The target was the spike base protein of the RCAP_Rcc01079 family from Alphaproteobacteria, or possibly one domain of it.

Target sequence: MKDKAIHISRHNGSPGENLWPITPSDDADLAFVTRGLYVGGDGDLMVIPWNGGELGDPVPIVGVLAGSLLPFRVARVLATGTTATNIVGID

Starting minibinder sequence: SPERRAEAALKQRLFDLYLAQQQAKDGKYKKMSPGEIEQFRQEWIARQIARQEGHAKSKNKTVSENAKEMLKVLRA

In silico complex, binder last:
Amino acid sequence: MKDKAIHISRHNGSPGENLWPITPSDDADLAFVTRGLYVGGDGDLMVIPWNGGELGDPVPIVGVLAGSLLPFRVARVLATGTTATNIVGID
Amino acid sequence: SPERRAEAALKQRLFDLYLAQQQAKDGKYKKMSPGEIEQFRQEWIARQIARQEGHAKSKNKTVSENAKEMLKVLRA
């Protein structure tokens, strides 16, 4: 499985060409490793973090409030364990 | 600078997303005047800055560095 999320590029040192909706999936990586997440609907997230070269173990982030920005590098958002909604990747 | 303009644009796009989601959940947010929307925006920005300042202190270097970049966006 090729992980497009390994490829991280920041043009002009600026964030922000890519905000994209994330559909949680137990078996598909995100298109890019995030620099952060926006969570529009409160709930729990189950994520696989990017630990500088390899996929990590799943990590729960419990009780995320609506409208939150999370400054996490995430390679996958799992469907199992995720009850938060309107999840948007920031690259 | 182009970087400052890109940061300000990202901040605005994130707020527009937040506002749209609040308006979808509760119709009172559809009735806000432009001045009320700007106050709502500033309140959201202040909350995000406070949260990112906490994350910027993280012992996890990736988290702290990303939080500092998010602060640049929020302060643009």

All structures and effects on binding below were computed, not measured, and are at best reasonable guesses.

In trial 1, introducing E7W into the binder's first helix left its predicted affinity about the same. E7 had only grazed the target's P15, and the tryptophan could not be placed reliably. Nothing suggested that a large aromatic found a use at this margin, and the starting design remained the incumbent.

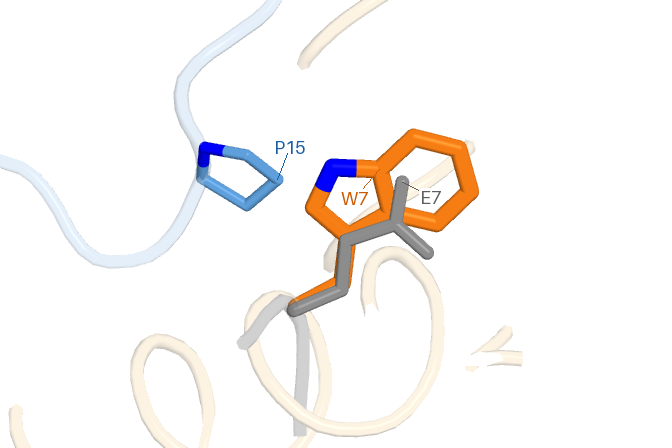
E7W near the target's P15, with the old side chain in gray, the new one in orange and target residues in blue. The close-ups each come from a single predicted structure, whose polar contacts are dashed; some don't hold up in repeat predictions, and the text doesn't count them.

In trial 2, the M70F variant showed far better predicted binding. The methionine, in the binder's fourth helix, had rested against the target's I90. Phenylalanine kept that contact and also reached the target's R35, G36, L69 and P71, so a broad, rigid ring probably filled this largely nonpolar patch more completely. Elsewhere, the binder's H55 met the target's F72, while the binder's L14, W44 and Q48 lost their packing against the target's L69. This variant became the incumbent.

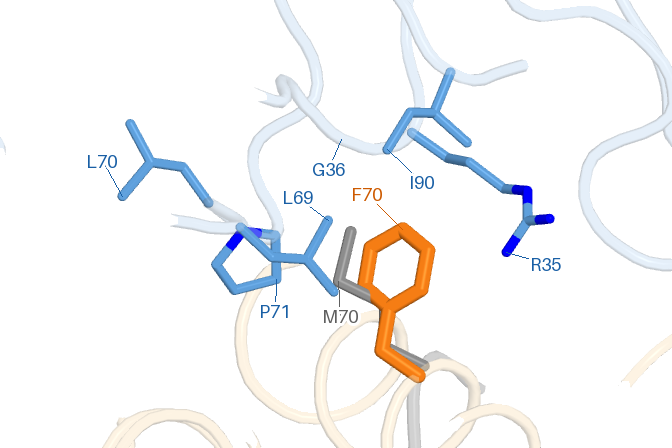
M70F among the target's R35, G36, L69, L70, P71 and I90.

In trial 3, the V63D variant looked like a far worse binder than the incumbent in the prediction. V63, also in the fourth helix, had lain against F72 in a target loop, and the variant had no dependable docked position. Pressing a carboxylate against an aromatic ring probably cost both the hydrophobic contact and the water around the charge.

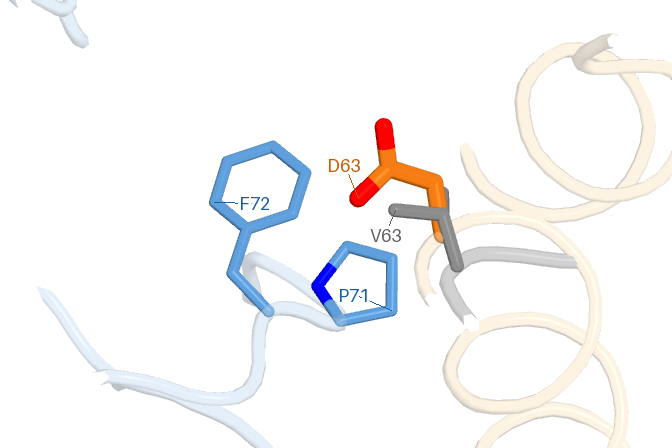
V63D laid onto the earlier design's pose, with the target's P71 and F72.

Trial 4 examined L10N, which was predicted to reduce binding sharply. The leucine, in the first helix, had touched the target's P15 and L19, and with asparagine the binding mode became uncertain. A small amide is a poor match for those nonpolar side chains, and it may also have weakened the helix.

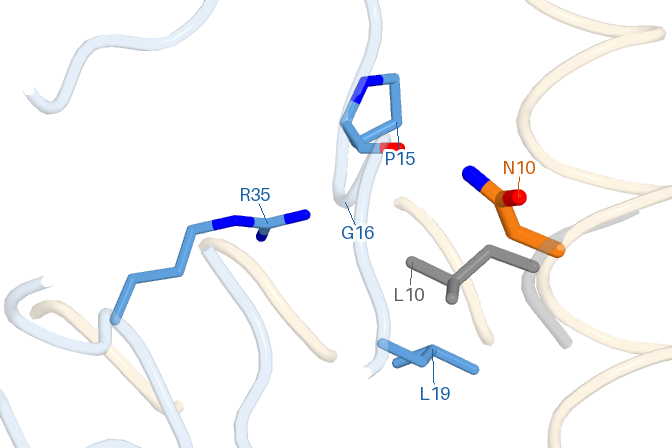
L10N laid onto the earlier design's pose, with the target's P15, G16, L19 and R35.

With K25Y in trial 5, the modelled complex seemed more loosely bound. The first-helix lysine had only brushed the target's D42, and tyrosine made no lasting contact with the target. The change may have given up a loose attraction between opposite charges for a ring that found no partner.

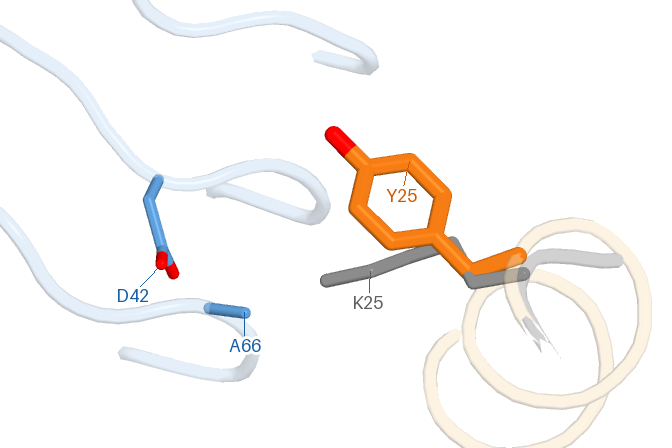
K25Y with the target's D42 and A66.

In trial 6, the Q48Y variant, modelled with the target, was seemingly a much weaker binder. From the binder's third helix, Q48 had hydrogen-bonded to the backbone of G67 and L69 in a target strand. The tyrosine variant could not be docked with confidence. An amide can both donate and accept hydrogen bonds along an exposed backbone, an arrangement that a bulky phenol was unlikely to reproduce.

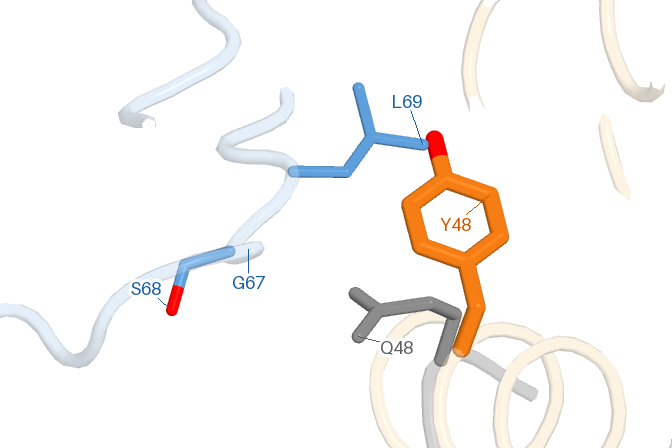
Q48Y laid onto the earlier design's pose, with the target's G67, S68 and L69.

In trial 7, introducing R13M/E69A greatly decreased the predicted affinity. The binder's R13, in the first helix, had leaned on the target's L19, and its E69, in the fourth, had just reached the target's R35. Neither replacement had a reliable placement. Removing the two charges may have cost polar interactions or helix stability, but the loss could not be assigned to either change alone.

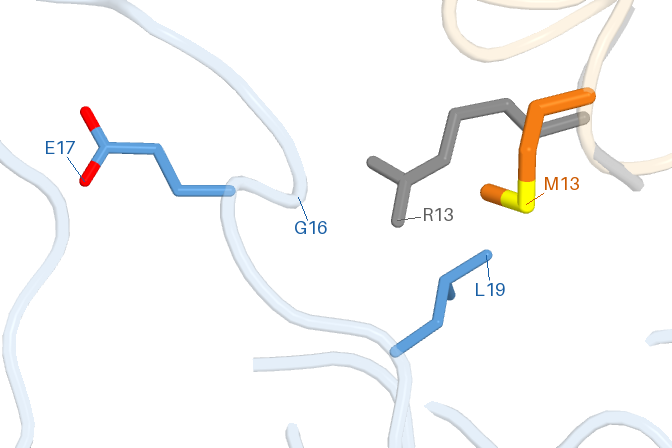
R13M laid onto the earlier design's pose, with the target's G16, E17 and L19.

In trial 8, the V73W variant showed poorer predicted binding. The binder's fourth-helix valine had sat against the target's P15, whereas tryptophan merely skimmed the target's L69. The binder's R51 gained a hydrogen bond to the target's G67 backbone, but its Y18, W44 and Q48 lost hydrogen bonds to the target's Y38, G67 and L69, respectively. The large ring seemed to disturb the fit well beyond its own position.

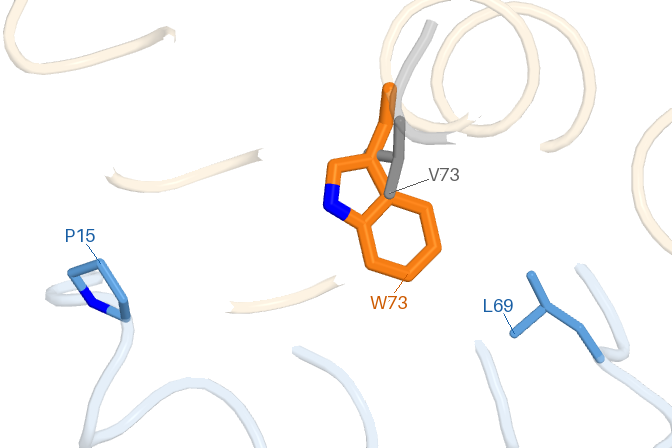
V73W with the target's P15 and L69.

In trial 9, the L10M/V63D variant was predicted to be a far worse binder than the incumbent. It replaced the leucine beside the target's P15 and L19 and the valine beside the target's F72, and no trustworthy binding mode emerged. Because V63D had been so damaging alone, the result said little about methionine at binder position 10.

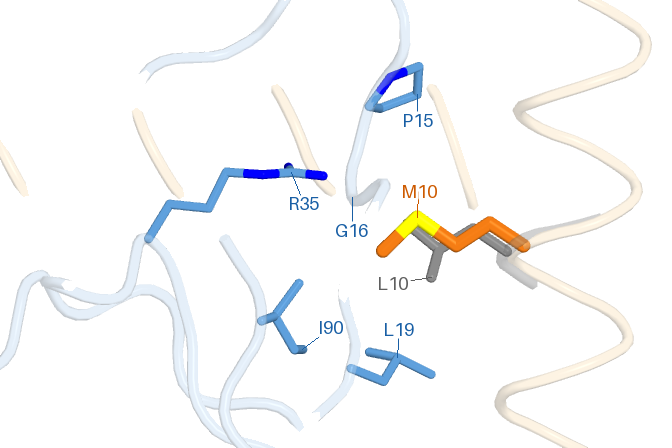
L10M laid onto the earlier design's pose, with the target's P15, G16, L19, R35 and I90.

Trial 10 examined L17Y, and the prediction was a steep reduction in binding. The binder's L17, in the first helix, had nestled against Y38 and V88 on the target's strands. With tyrosine, the docking became unreliable. The space probably suited a compact aliphatic side chain and could not take a longer ring with a polar tip.

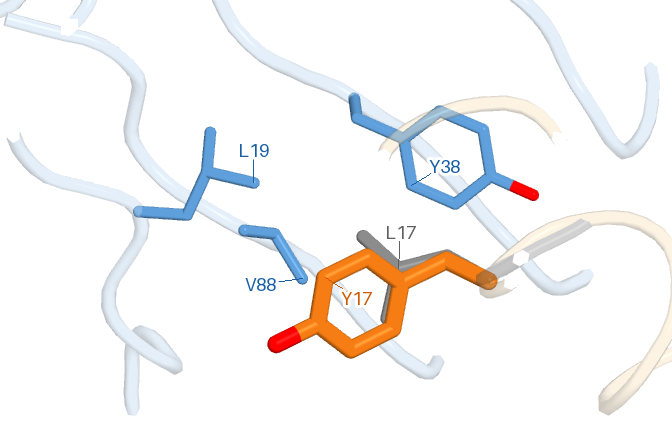
L17Y laid onto the earlier design's pose, with the target's L19, Y38 and V88.

With Q48N in trial 11, the modelled complex seemed much more tightly bound. Asparagine kept glutamine's hydrogen bonds to the backbone of the target's G67 and L69. The binder's L10 also came against the target's G16, and its R51 against the target's S68. Such modest differences did not fully explain the gain, though a shorter, less flexible amide may have let the third helix sit closer, consistent with the poor result for tyrosine. The change joined M70F in the incumbent.

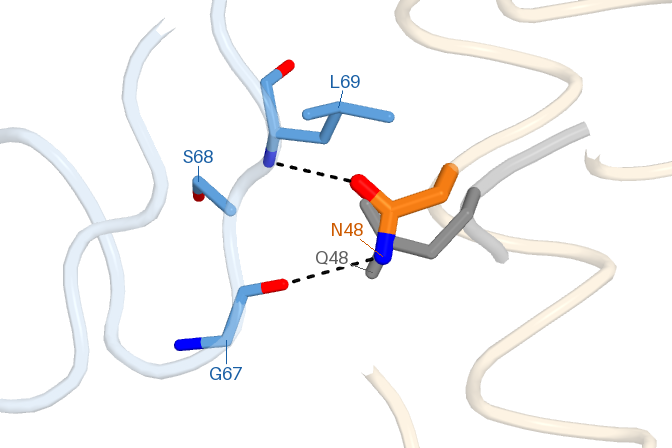
Q48N with the target's G67, S68 and L69.

In trial 12, V63D, now modelled on the new incumbent, again appeared to give a much weaker binder. Valine's contact with the target's F72 once more gave way to an uncertain binding mode. The improvement at binder position 48 evidently did not compensate for a charge at this hydrophobic spot.

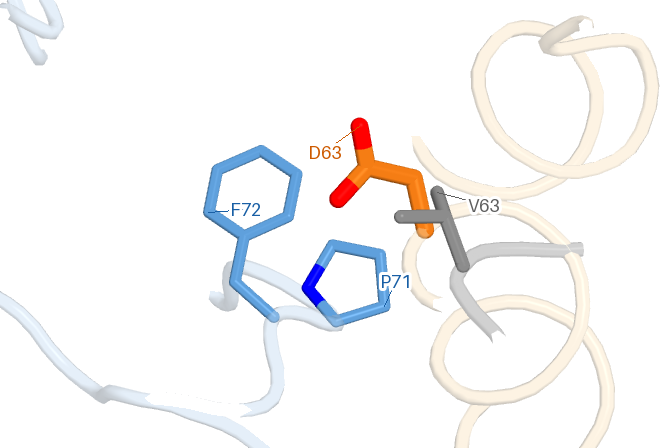
V63D laid onto the earlier design's pose, beside the target's P71 and F72.

In trial 13, introducing L74Y near the end of the binder's fourth helix greatly lowered the predicted affinity. Leucine had made only glancing contact with the target's L69, and the tyrosine variant could not be positioned reliably. So light a contact hardly explained the loss; the ring may have crowded the interface or the binder's own helices.

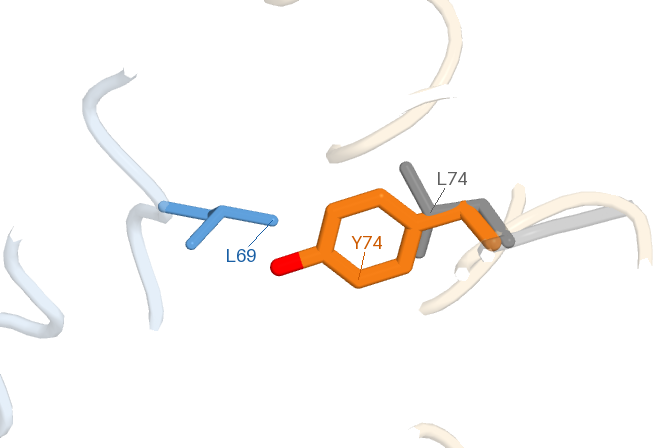
L74Y laid onto the earlier design's pose, with the target's L69.

In trial 14, the L74I variant showed poorer predicted binding. Isoleucine sat more firmly against the target's L69 than leucine had, and the binder's Q21 and N66 gained hydrogen bonds to the target's N86 and P71 backbone, respectively. These contacts did not account for the decline. Since tyrosine had also fared badly, leucine's particular shape and its strong preference for helices may have mattered here.

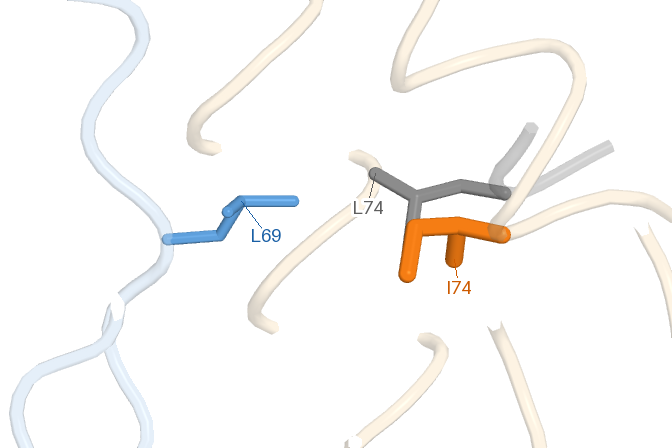
L74I with the target's L69.

In trial 15, the Y18A/Q21E variant looked far worse than the incumbent as a modelled binder. Both changes lay in the first helix. Y18 had covered the target's Y38, A66 and G67, whereas alanine offered only a backbone hydrogen bond to Y38. Q21 had hydrogen-bonded to the target's Y38 and rested against it and N86; glutamate instead touched the target's G40 and hydrogen-bonded to N86. The binder shifted, and its L14 also left the target's Y38. Stripping the packing from around that tyrosine was a plausible cause, although the two changes were not separated.

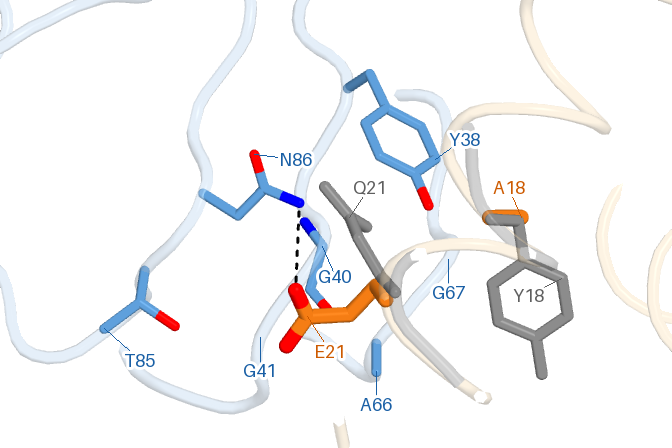
Y18A/Q21E with the target's Y38, G40, G41, A66, G67, T85 and N86.

Trial 16 examined Y18H/T62D, which was predicted to enhance binding. Histidine no longer reached the target's A66, but it kept a ring against the target's Y38 and G67 and hydrogen-bonded to Y38. In the fourth helix, aspartate preserved threonine's contact with the target's R73 and added a salt bridge to it.

The binder's Q21 also gained a hydrogen bond to the target's N86, and its Q22 and K25 bonded to the target's G40 backbone. Its L10, L14 and F70 lost packing against the target's L19, Y38 and L69, respectively. Better polar pairing seemed to outweigh those losses, but neither change could be credited alone. Both were kept.

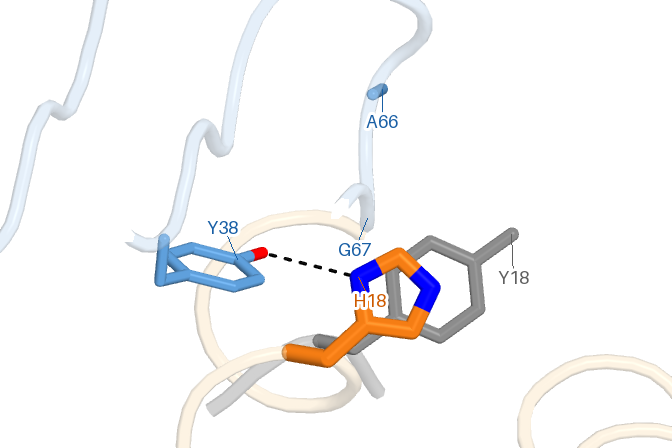
Y18H with the target's Y38, A66 and G67.

The best design overall carried Y18H/Q48N/T62D/M70F. It was predicted to bind far better than the starting design, through a confidently modelled interface.

Final sequence: SPERRAEAALKQRLFDLHLAQQQAKDGKYKKMSPGEIEQFRQEWIARNIARQEGHAKSKNKDVSENAKEFLKVLRA

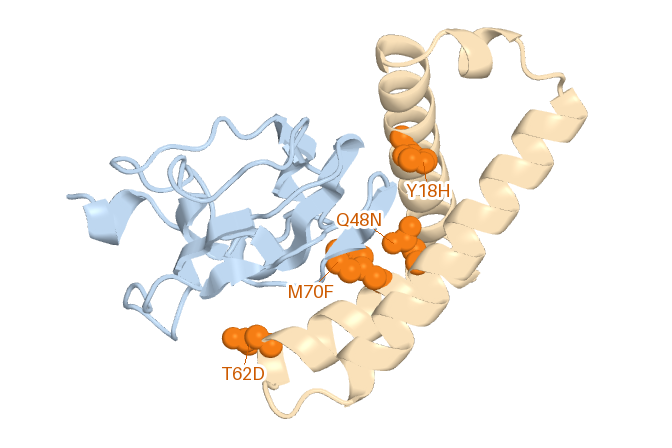
The whole final complex, with the target in pale blue, the binder in pale orange and side chains that differ from the start as orange spheres.

The predictions favored a binder that covered the target's nonpolar surface with closely fitted side chains. That meant phenylalanine at binder position 70 over the target's G36, P71 and I90, valine at 63 against the target's F72, and leucine at 17 against the target's Y38 and V88. The binder's L14, never varied, covered the target's L19, L69 and I90, and leucine remained the preferred residue at binder positions 10 and 74.

Along the target's G67 to L69 strand, the predictions favored a short amide at binder position 48, bonding to the backbone alongside the binder's W44 and Q52. As a pair, they favored a hydrogen-bonding ring at binder position 18 beside the target's Y38 and an acid at 62 facing the target's R73. The binder's R13 and E69 also seemed worth keeping, since in the final model they bonded to the target's E17 backbone and R35, respectively.

The predictions disfavored aspartate against the target's F72, asparagine at binder position 10, and combining alanine at 18 with glutamate at 21. Added bulk was no general remedy: tyrosine or tryptophan lowered predicted binding at binder positions 17, 25, 48, 73 and 74, and brought no gain at 7.